# Mutations at the interface of a minibinder and a DAGKc domain-containing protein

The starting design was a 74-residue minibinder that laid two helices, and the acidic loop between them, against a DAGKc domain-containing protein from Paenibacillaceae. All structures and outcomes described here were computed, and none was measured in the laboratory.

Target sequence: MKLKMIINPVSGHMKARNVVAEVTNRLQRKHALGQNDIFYTSLTSRPPEKDFFNCCDVIVVAGGDGTLHYAVNAIKRLGIDKPIAYLPTGTVNDFGHCLSLPYTAEAFCGMLENMHTQKIDLGLAGNEYFHYVLAGGAINAISYTTNQYLKNMFGEKAYYLSAVPKLVKIFQGTHIKIESDELRKEQEALLYLVTNSSVVGGREGMVPGAKMDDGHLHVLVIKKSSLLNTLQLLLDIKNGTHIDRPDVLYFKTKKLSITQFDTEAAQIGIDGERRKSAIENIEVVPQGLTIVVPSKKIA

Starting design: MSKKKLTEKEILEILDKLLDEFKEKYPDYDDDDDDYGDDDSFSFGIIFDAAFIAAALIVLAVLIKRDKFNLDDS

Predicted starting complex, target first:
């Protein structure tokens, strides 16, 4: 088996980097993986060229959701149709948890030795592929840029009430327009997401009935509401009872567009990456990616 | 009928429990010595859980203000 690796060497903490090093060492010994077979994402601004993938049976990707996003786009733009074996080594690893992928060197290498594959759908937003989720709305403002605010609350309980004025802005909502064959609607949204998975943010049943190979994108919109209704909604999400709520819009589609009218809140999240661009046409790419999975079929 | 008043201390205890649960779920989030790398610029799991904490905090702050206005129970 001939391997190529794409590695984000600065992904995660020291333990995650040690796992990547151990996996790399095992693969070098067993599969004769040379230095020219490894691409480090942080060492160059240029993507891997098509000849990097010559004679490749499997592409090993080590990093977080953003590194996998990078690798998927690199291979799709080059027309490479090879399986990806993903080693989730980011801090959170939303997609890796969604697929129950191994994250230890022994389990990962064992998966490669008893390799099974699954074809999953991709999303395509303009010219950018996503393998997991595209999300927008005002709630994205609680993201990493508000992170230091939450870290202060971990250190000092007196910050709890002083945080409230900034947090209220998160719940103001964003005006959006959604257009598809199934639905055309304008509304104020706290959050919208487009995904291929029933598991989002580590929550099984976030999008009930979604399968990564059902040929559809699944759209979930959380409408702006009162703060008390929003808290009840968040509790209902924890219990898996949110889909039938009047402040939740759910549908599936093969193609849609989302227009976000607030230019200050025009940021979106795509897998592990943040973008400032406006939302464009989004369509499903059925069975667009082959991914290595554990010996059991993943729902 | 009697209604339970939430004190500022009780509300702070609830918030402390929510933050402890967040730390348990994301143990590396509190690491101040390090850039987490480019892969951590967007995490939907953290965004959702942080939104829950924020919504709970705002609701509890509103409840504290209602107590301070001495509203009568009839």
């Amino acid at each position: 088996m001939k391997l190529k690796m794409i590695i984000n060497p600065v992904s995660g903490h020291m333990k995650a980097r040690n796992v990547v090093a151990e996996v790399t060492n095992r693969l070098q010994r067993k599969h004769a993986l040379g230095q020219n077979d490894i691409f480090y994402t942080s060492l160059t601004s240029r993507p891997p060229e098509k000849d990097f993938f010559n004679c490749c049976d499997v592409i090993v990707v080590a990093g977080g959701d953003g590194t996998l996003h990078y690798a998927v786009n690199a291979i799709k733009r080059l027309g490479i149709d090879k399986p990806i074996a993903y080693l989730p080594t980011g801090t959170v690893n939303d997609f890796g948890h969604c697929l129950s992928l191994p994250y230890t060197a022994e389990a990962f290498c064992g998966m490669l030795e008893n390799m099974h594959t699954q074809k999953i759908d991709l999303g395509l937003a303009g010219n950018e592929y996503f393998h997991y989720v595209l999300a927008g709305g005002a709630i994205n403002a609680i993201s990493y840029t508000t992170n230091q605010y939450l870290k202060n609350m971990f250190g000092e309980k007196a910050y709890y009430l002083s945080a409230v004025p900034k947090l209220v802005k998160i719940f103001q909502g964003t005006h959006i327009k959604i257009e598809s064959d199934e639905l055309r609607k304008e509304q104020e949204a706290l959050l919208y997401l487009v995904t291929n998975s029933s598991v989002v943010g580590g929550r099984e049943g976030m999008v009930p009935g979604a399968k990564m190979d059902d040929g559809h994108l699944h759209v979930l919109v959380i409408k702006k509401s009162s703060l008390l209704n929003t808290l009840q909604l968040l509790l209902d999400i924890k219990n898996g009872t949110h889909i039938d709520r009047p402040d939740v819009l759910y549908f599936k589609t093969k193609k849609l567009s989302i227009t976000q009218f607030d230019t200050e809140a025009a940021q979106i999240g795509i897998d592990g990456e943040r973008r400032k661009s406006a939302i464009e046409n989004i369509e499903v790419v059925p069975q667009g990616l082959t991914i290595v999975v554990p010996s059991k079929k993943i729902a | 009928m009697s209604k339970k008043k939430l004190t500022e201390k009780e509300i702070l205890e609830i918030l402390d429990k929510l933050l402890d649960e967040f730390k348990e779920k994301y143990p590396d989030y509190d690491d101040d010595d390090d850039d987490y790398g480019d892969d951590d610029s967007f995490s939907f799991g953290i965004i959702f859980d942080a939104a829950f904490i924020a919504a709970a905090l705002i609701v509890l702050a509103v409840l504290i203000k209602r107590d301070k206005f001495n509203l009568d129970d009839s």

The binder's first helix rested on target Met153, Phe154 and Tyr160. In the loop, binder Asp39 hydrogen-bonded into a polar pocket formed by target Asn8, Ser11, Gly64 and Thr67. The second helix followed a largely hydrophobic surface, with binder Phe44 against target Leu191 and Val200, binder Phe48 and Phe52 against target Leu234, and binder Ile58 against target Leu167 and Phe171. Binder Asp49 formed a salt bridge with target Arg203.

## 1. Asp30Phe

Asp30Phe, in the binder's loop, was predicted to be harmless but no improvement, and was not kept. Aspartate had already rested on target Phe154, and phenylalanine also reached target Lys151. The extra nonpolar surface apparently offered little there.

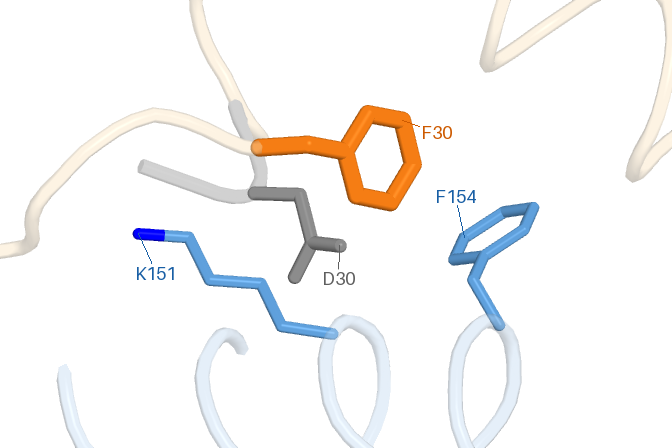
Asp30Phe, with the old side chain in gray, the new one in orange and target Lys151 and Phe154 in blue. Throughout, dashed lines are the polar contacts of just the one model drawn; the text goes by what most predictions agree on, which may be fewer bonds.

## 2. Leu6Trp, Leu57Gln and Ile58Val

Together, Leu6Trp, Leu57Gln and Ile58Val were expected to enhance affinity, and this variant became the working design. Near the binder's N-terminus, Leu6 had lacked a stable partner, whereas tryptophan lay against target Leu231 and Leu235. In the second helix, Leu57 had touched target Tyr160 and Val164; glutamine hydrogen-bonded to target Tyr149 and the backbone of Tyr160 and Ser162. Binder Val58 kept the partners of isoleucine. Both the added hydrophobic cover and the new hydrogen bonds may have contributed, but no mutation was tested alone.

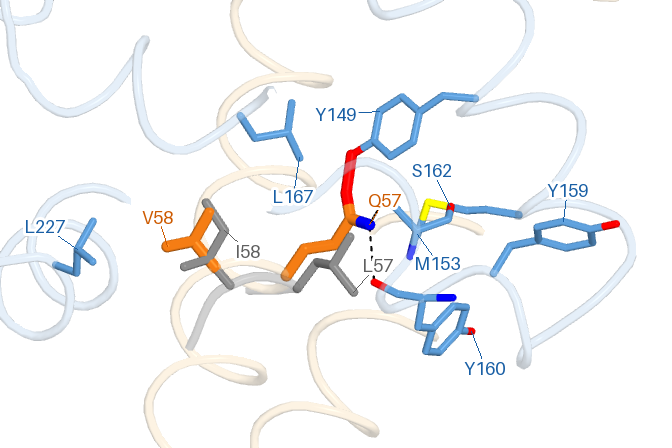
Leu57Gln and Ile58Val among target residues including Tyr149, Tyr160, Ser162, Leu167 and Leu227.

## 3. Ser41Val

The loop mutation Ser41Val left predicted affinity about the same and was set aside. The serine's backbone had hydrogen-bonded to target Arg274, which valine only grazed, suggesting that this bond was dispensable.

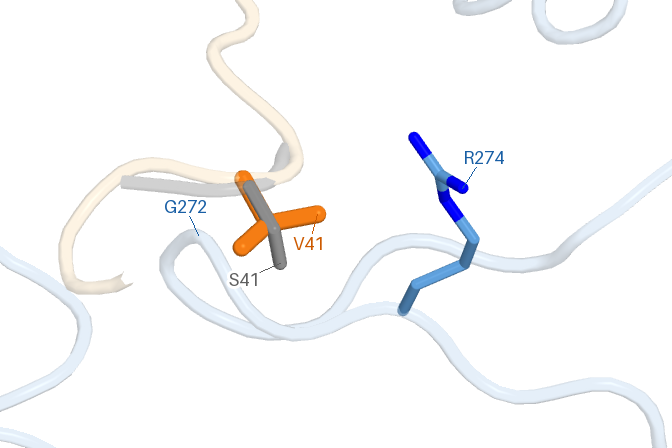
Ser41Val beside target Gly272 and Arg274.

## 4. Tyr36Phe

Tyr36Phe was expected neither to help nor to hurt, so tyrosine stayed. This loop residue had leaned on target Thr91; without its hydroxyl, it made only glancing contact with target Val10 and Arg17. Neither placement appeared to matter much.

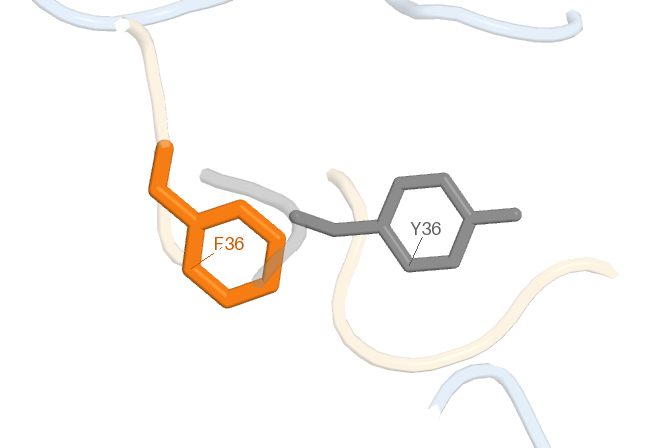
Tyr36Phe, with the old binder overlaid on the new pose and no target residue near enough to draw.

## 5. Ile47Ala

Ile47Ala, in the second helix, was about level with the working design by the score and was not adopted. Isoleucine had contacted target Ile139, Asn140 and Ser143, while alanine reached only Ile139. A bulky side chain seemed unnecessary, even at this interface position.

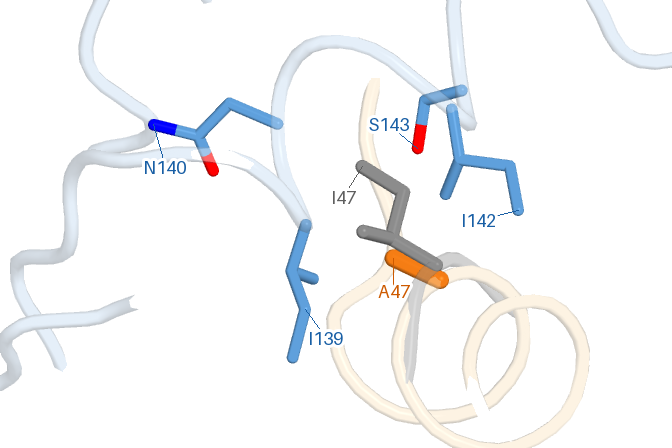
Ile47Ala facing target Ile139, Asn140, Ile142 and Ser143.

## 6. Asp34Met and Asp73Glu

The pair Asp34Met and Asp73Glu was predicted to be neutral and was dropped. Neither aspartate had held a lasting contact with the target. In the central loop, methionine merely brushed target His13, and the glutamate near the C-terminus found no partner, consistent with the lack of effect.

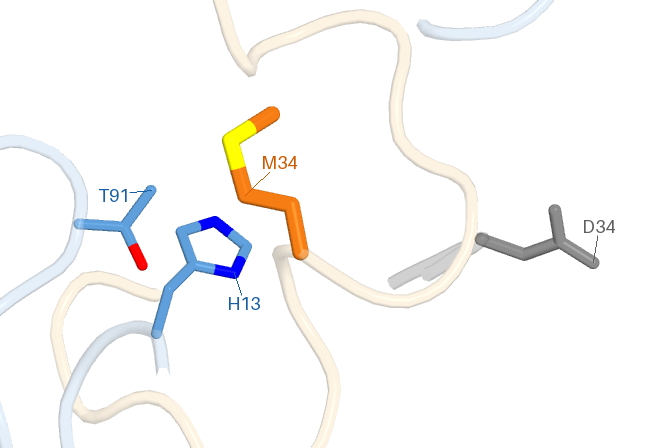
Asp34Met near target His13 and Thr91, with the old binder overlaid on the new pose.

## 7. Ala55Ser

Ala55Ser was predicted to be helpful and entered the working design. Serine preserved this second-helix position's contact with target Phe171 and added one with target Leu231. Elsewhere, binder Phe42 gained a backbone hydrogen bond with target Gly272, while binder Asp31 lost its bond to target His13. A slightly larger side chain may have fitted the space better, although the loop adjustments could also have contributed.

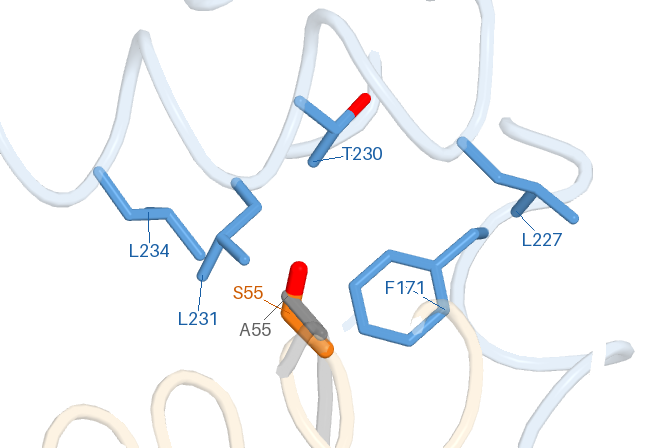
Ala55Ser among target Phe171, Leu227, Thr230, Leu231 and Leu234.

## 8. Asp39Pro

Asp39Pro was expected to reduce affinity sharply and was rejected. In the working design at this stage, binder Asp39 hydrogen-bonded to target Thr91. Proline only skimmed target Asn8, Gly66 and Glu273, and binder Asp40 gained bonds in the polar pocket. Binder Ser41 and Phe42 lost their backbone bonds to target Arg274 and Gly272. Proline both removes the carboxylate and restricts the backbone, which probably forced a less favorable path on the loop.

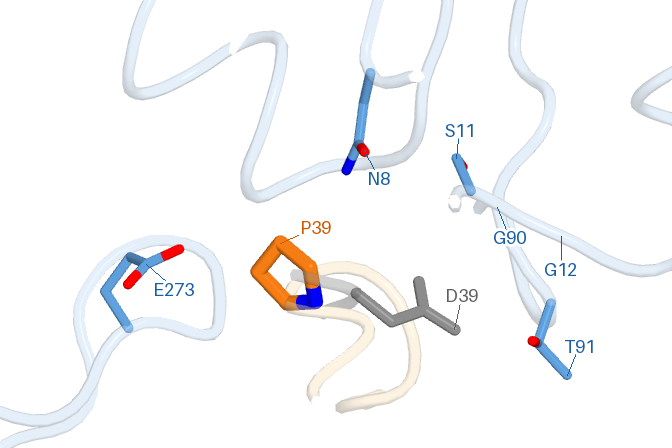
Asp39Pro with target Asn8, Ser11, Gly12, Gly90, Thr91 and Glu273.

## 9. Asp39Leu

Asp39Leu was inferior by the score, though less severely than proline, and aspartate was retained. Leucine traded the hydrogen bond to target Thr91 for packing against target Thr41 and Tyr70, and binder Asp40 again bonded to target Asn8 and Ser11. Both rounds suggested that this polar region favored a hydrogen-bonding side chain at binder position 39, and that the neighboring aspartate could not fully compensate.

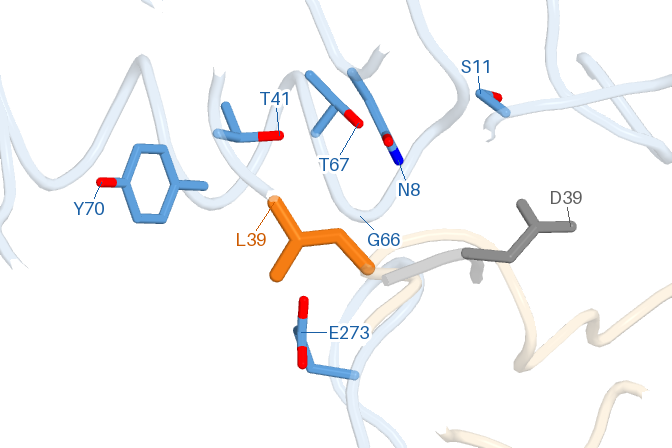
Asp39Leu among target residues including Asn8, Ser11, Thr41, Thr67 and Tyr70.

## 10. Asp31Glu and Phe52Val

The variant carrying Asp31Glu and Phe52Val was superior by the score and became the working design. Loop position 31 had no consistent target contact with either side chain. In the second helix, Phe52 had pressed against target Leu234, Leu235 and Lys238, whereas valine lay just within reach of target Leu231, Leu234 and Leu235.

The first helix also changed partners: binder Leu18 met target Lys238, and binder Leu12 and Leu15 left target Tyr160. Binder Trp6 gained a hydrogen bond to the backbone of target Leu228. Removing the ring may have let the binder settle differently, but the effects of the two mutations were not separated.

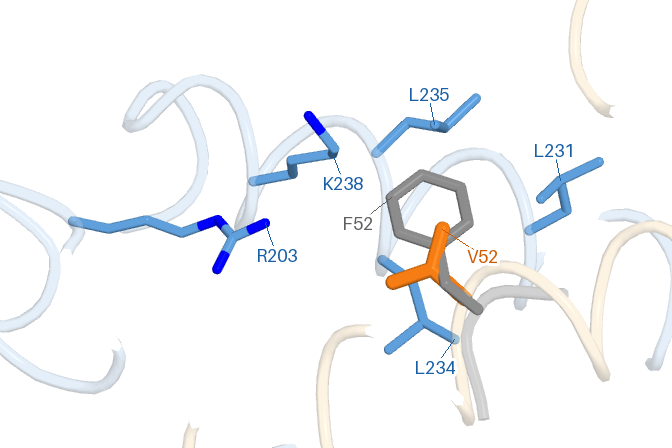
Phe52Val opposite target Arg203, Leu231, Leu234, Leu235 and Lys238.

## 11. Asp49Ser and Leu60Ile

Asp49Ser with Leu60Ile, both in the second helix, was predicted to be very harmful and was discarded. Serine gave up the salt bridge to target Arg203. Leucine had rested on target Tyr160, while isoleucine scarcely reached target Leu161. Binder Trp6 also lost contacts. The missing charge pair was a plausible cause, but the β-branched isoleucine could also have disturbed the fit of the helix.

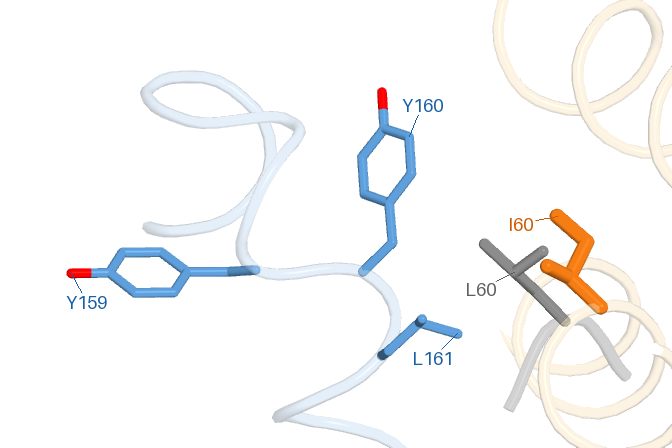
Leu60Ile beside target Tyr159, Tyr160 and Leu161.

## 12. Leu19Ile

No clear change in affinity was expected from Leu19Ile, and leucine remained. This first-helix residue had touched target Met153 and Phe154, and isoleucine kept only Phe154. The patch appeared to tolerate either shape of aliphatic side chain.

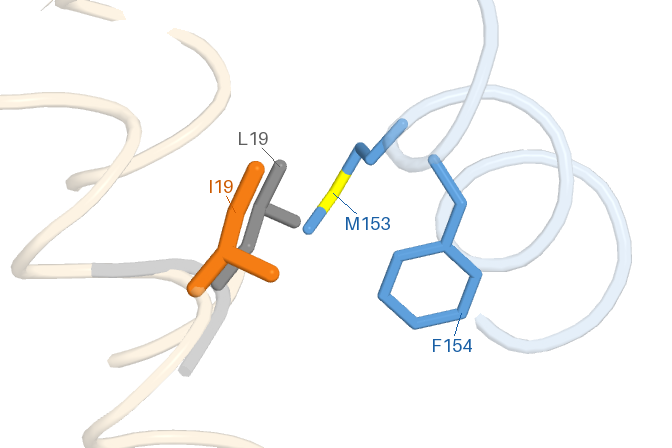
Leu19Ile next to target Met153 and Phe154.

## 13. Ala56Phe

Ala56Phe was expected to hurt considerably and was not carried forward. Alanine had sat against target Leu231, and phenylalanine extended to target Leu235 as well. Along the same helix, however, binder Phe48 lost target Lys238 and binder Ala50 lost target Ile142. The ring probably crowded a closely fitted site and shifted the helix, despite matching the nonpolar chemistry of its neighbors.

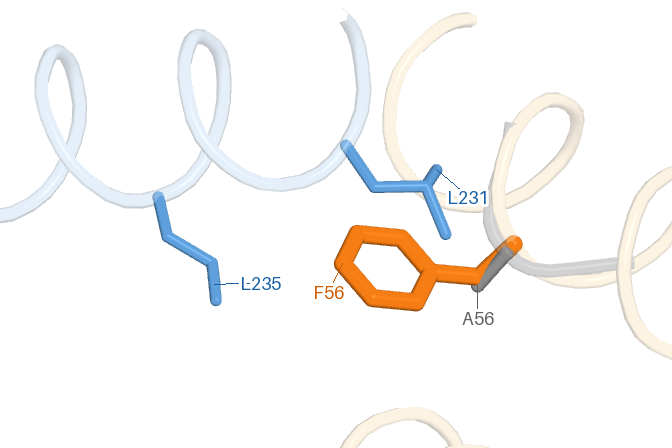
Ala56Phe against target Leu231 and Leu235.

## 14. Gly37Leu and Ser43Asn

The loop mutations Gly37Leu and Ser43Asn were jointly predicted to make little difference and were left out. Glycine had hardly engaged the target, while leucine contacted target Thr146 and Leu150 and bonded through its backbone to target Asn147. Asparagine kept serine's contact with target Val92 but lost its hydrogen bond to target Asp65, and binder Asp39 lost some pocket bonds. Gains and losses may have cancelled.

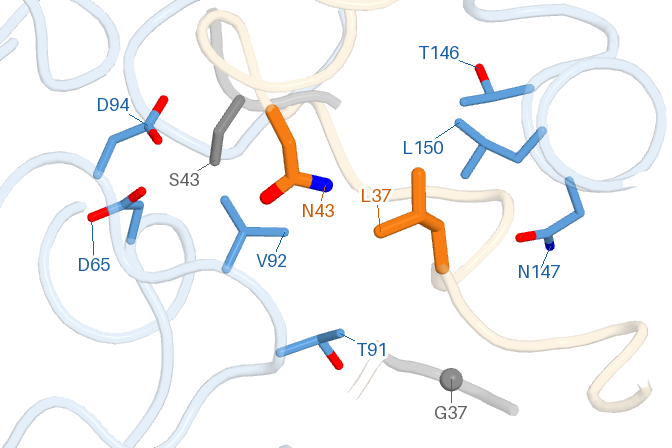
Gly37Leu and Ser43Asn with target residues including Asp65, Val92, Thr146, Asn147 and Leu150.

## 15. Tyr29Gln, Ile47Phe and Ala56Phe

Combining Tyr29Gln, Ile47Phe and Ala56Phe gave a design far inferior by the score, and the working design stood. In the loop, glutamine kept tyrosine's contact with target Leu150 but lost target Thr91. Binder position 47 exchanged target Ser143 for Ala138, Ile139 and Ile142, and binder Phe56 again spanned target Leu231 and Leu235. Because Ala56Phe alone had caused a large predicted loss, it could account for this one, leaving the effects of the other two mutations unresolved.

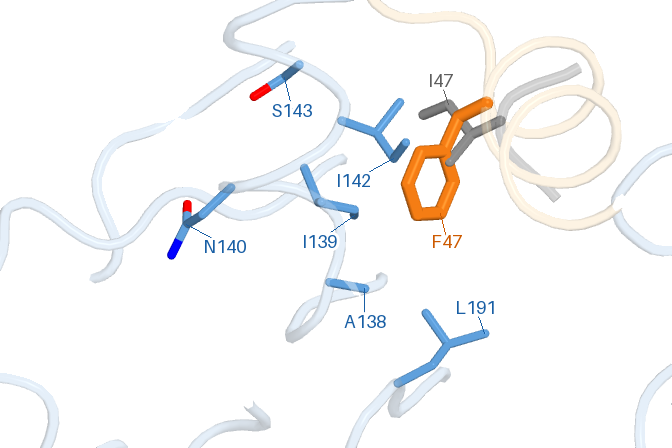
Ile47Phe among target residues including Ala138, Ile139, Ile142 and Ser143.

## The final design and what the predictions favored

The best design emerged from round 10 and carried Leu6Trp, Asp31Glu, Phe52Val, Ala55Ser, Leu57Gln and Ile58Val. It was far superior to the start by the score, and its interface was predicted with confidence.

Final design: MSKKKWTEKEILEILDKLLDEFKEKYPDYDEDDDDYGDDDSFSFGIIFDAAVIASAQVVLAVLIKRDKFNLDDS

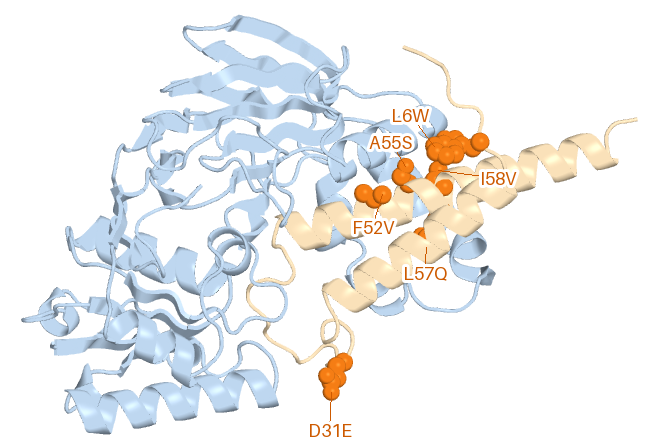
The whole final complex, with the target in pale blue, the binder in pale orange and side chains that differ from the start as orange spheres.

The predictions favored a largely hydrophobic second helix, with binder Phe44 and Phe48 on the surface around target Leu191 and Leu234, and binder Val58 by target Leu167. Binder Leu19 and Phe22 covered target Met153 and Phe154. The roles of these binder phenylalanines were inferred from contacts alone. Near target Leu231, small side chains were preferred: binder Ser55, which finally hydrogen-bonded to that residue's backbone, and binder Ala56. A small residue at binder position 52, tryptophan at 6 and a glutamine at 57 bonded to target Tyr149 each belonged to a favorable combination.

Among polar contacts, the predictions supported keeping binder Asp39 at the pocket around target Asn8 and Ser11 and, less certainly, binder Asp49 opposite target Arg203. Binder positions 19, 30, 34, 36, 41 and 47 tolerated the mutations tried without benefit. The changes to avoid, by prediction, were proline or leucine at binder position 39, a bulky ring at 56, and the pairing of Asp49Ser with Leu60Ile.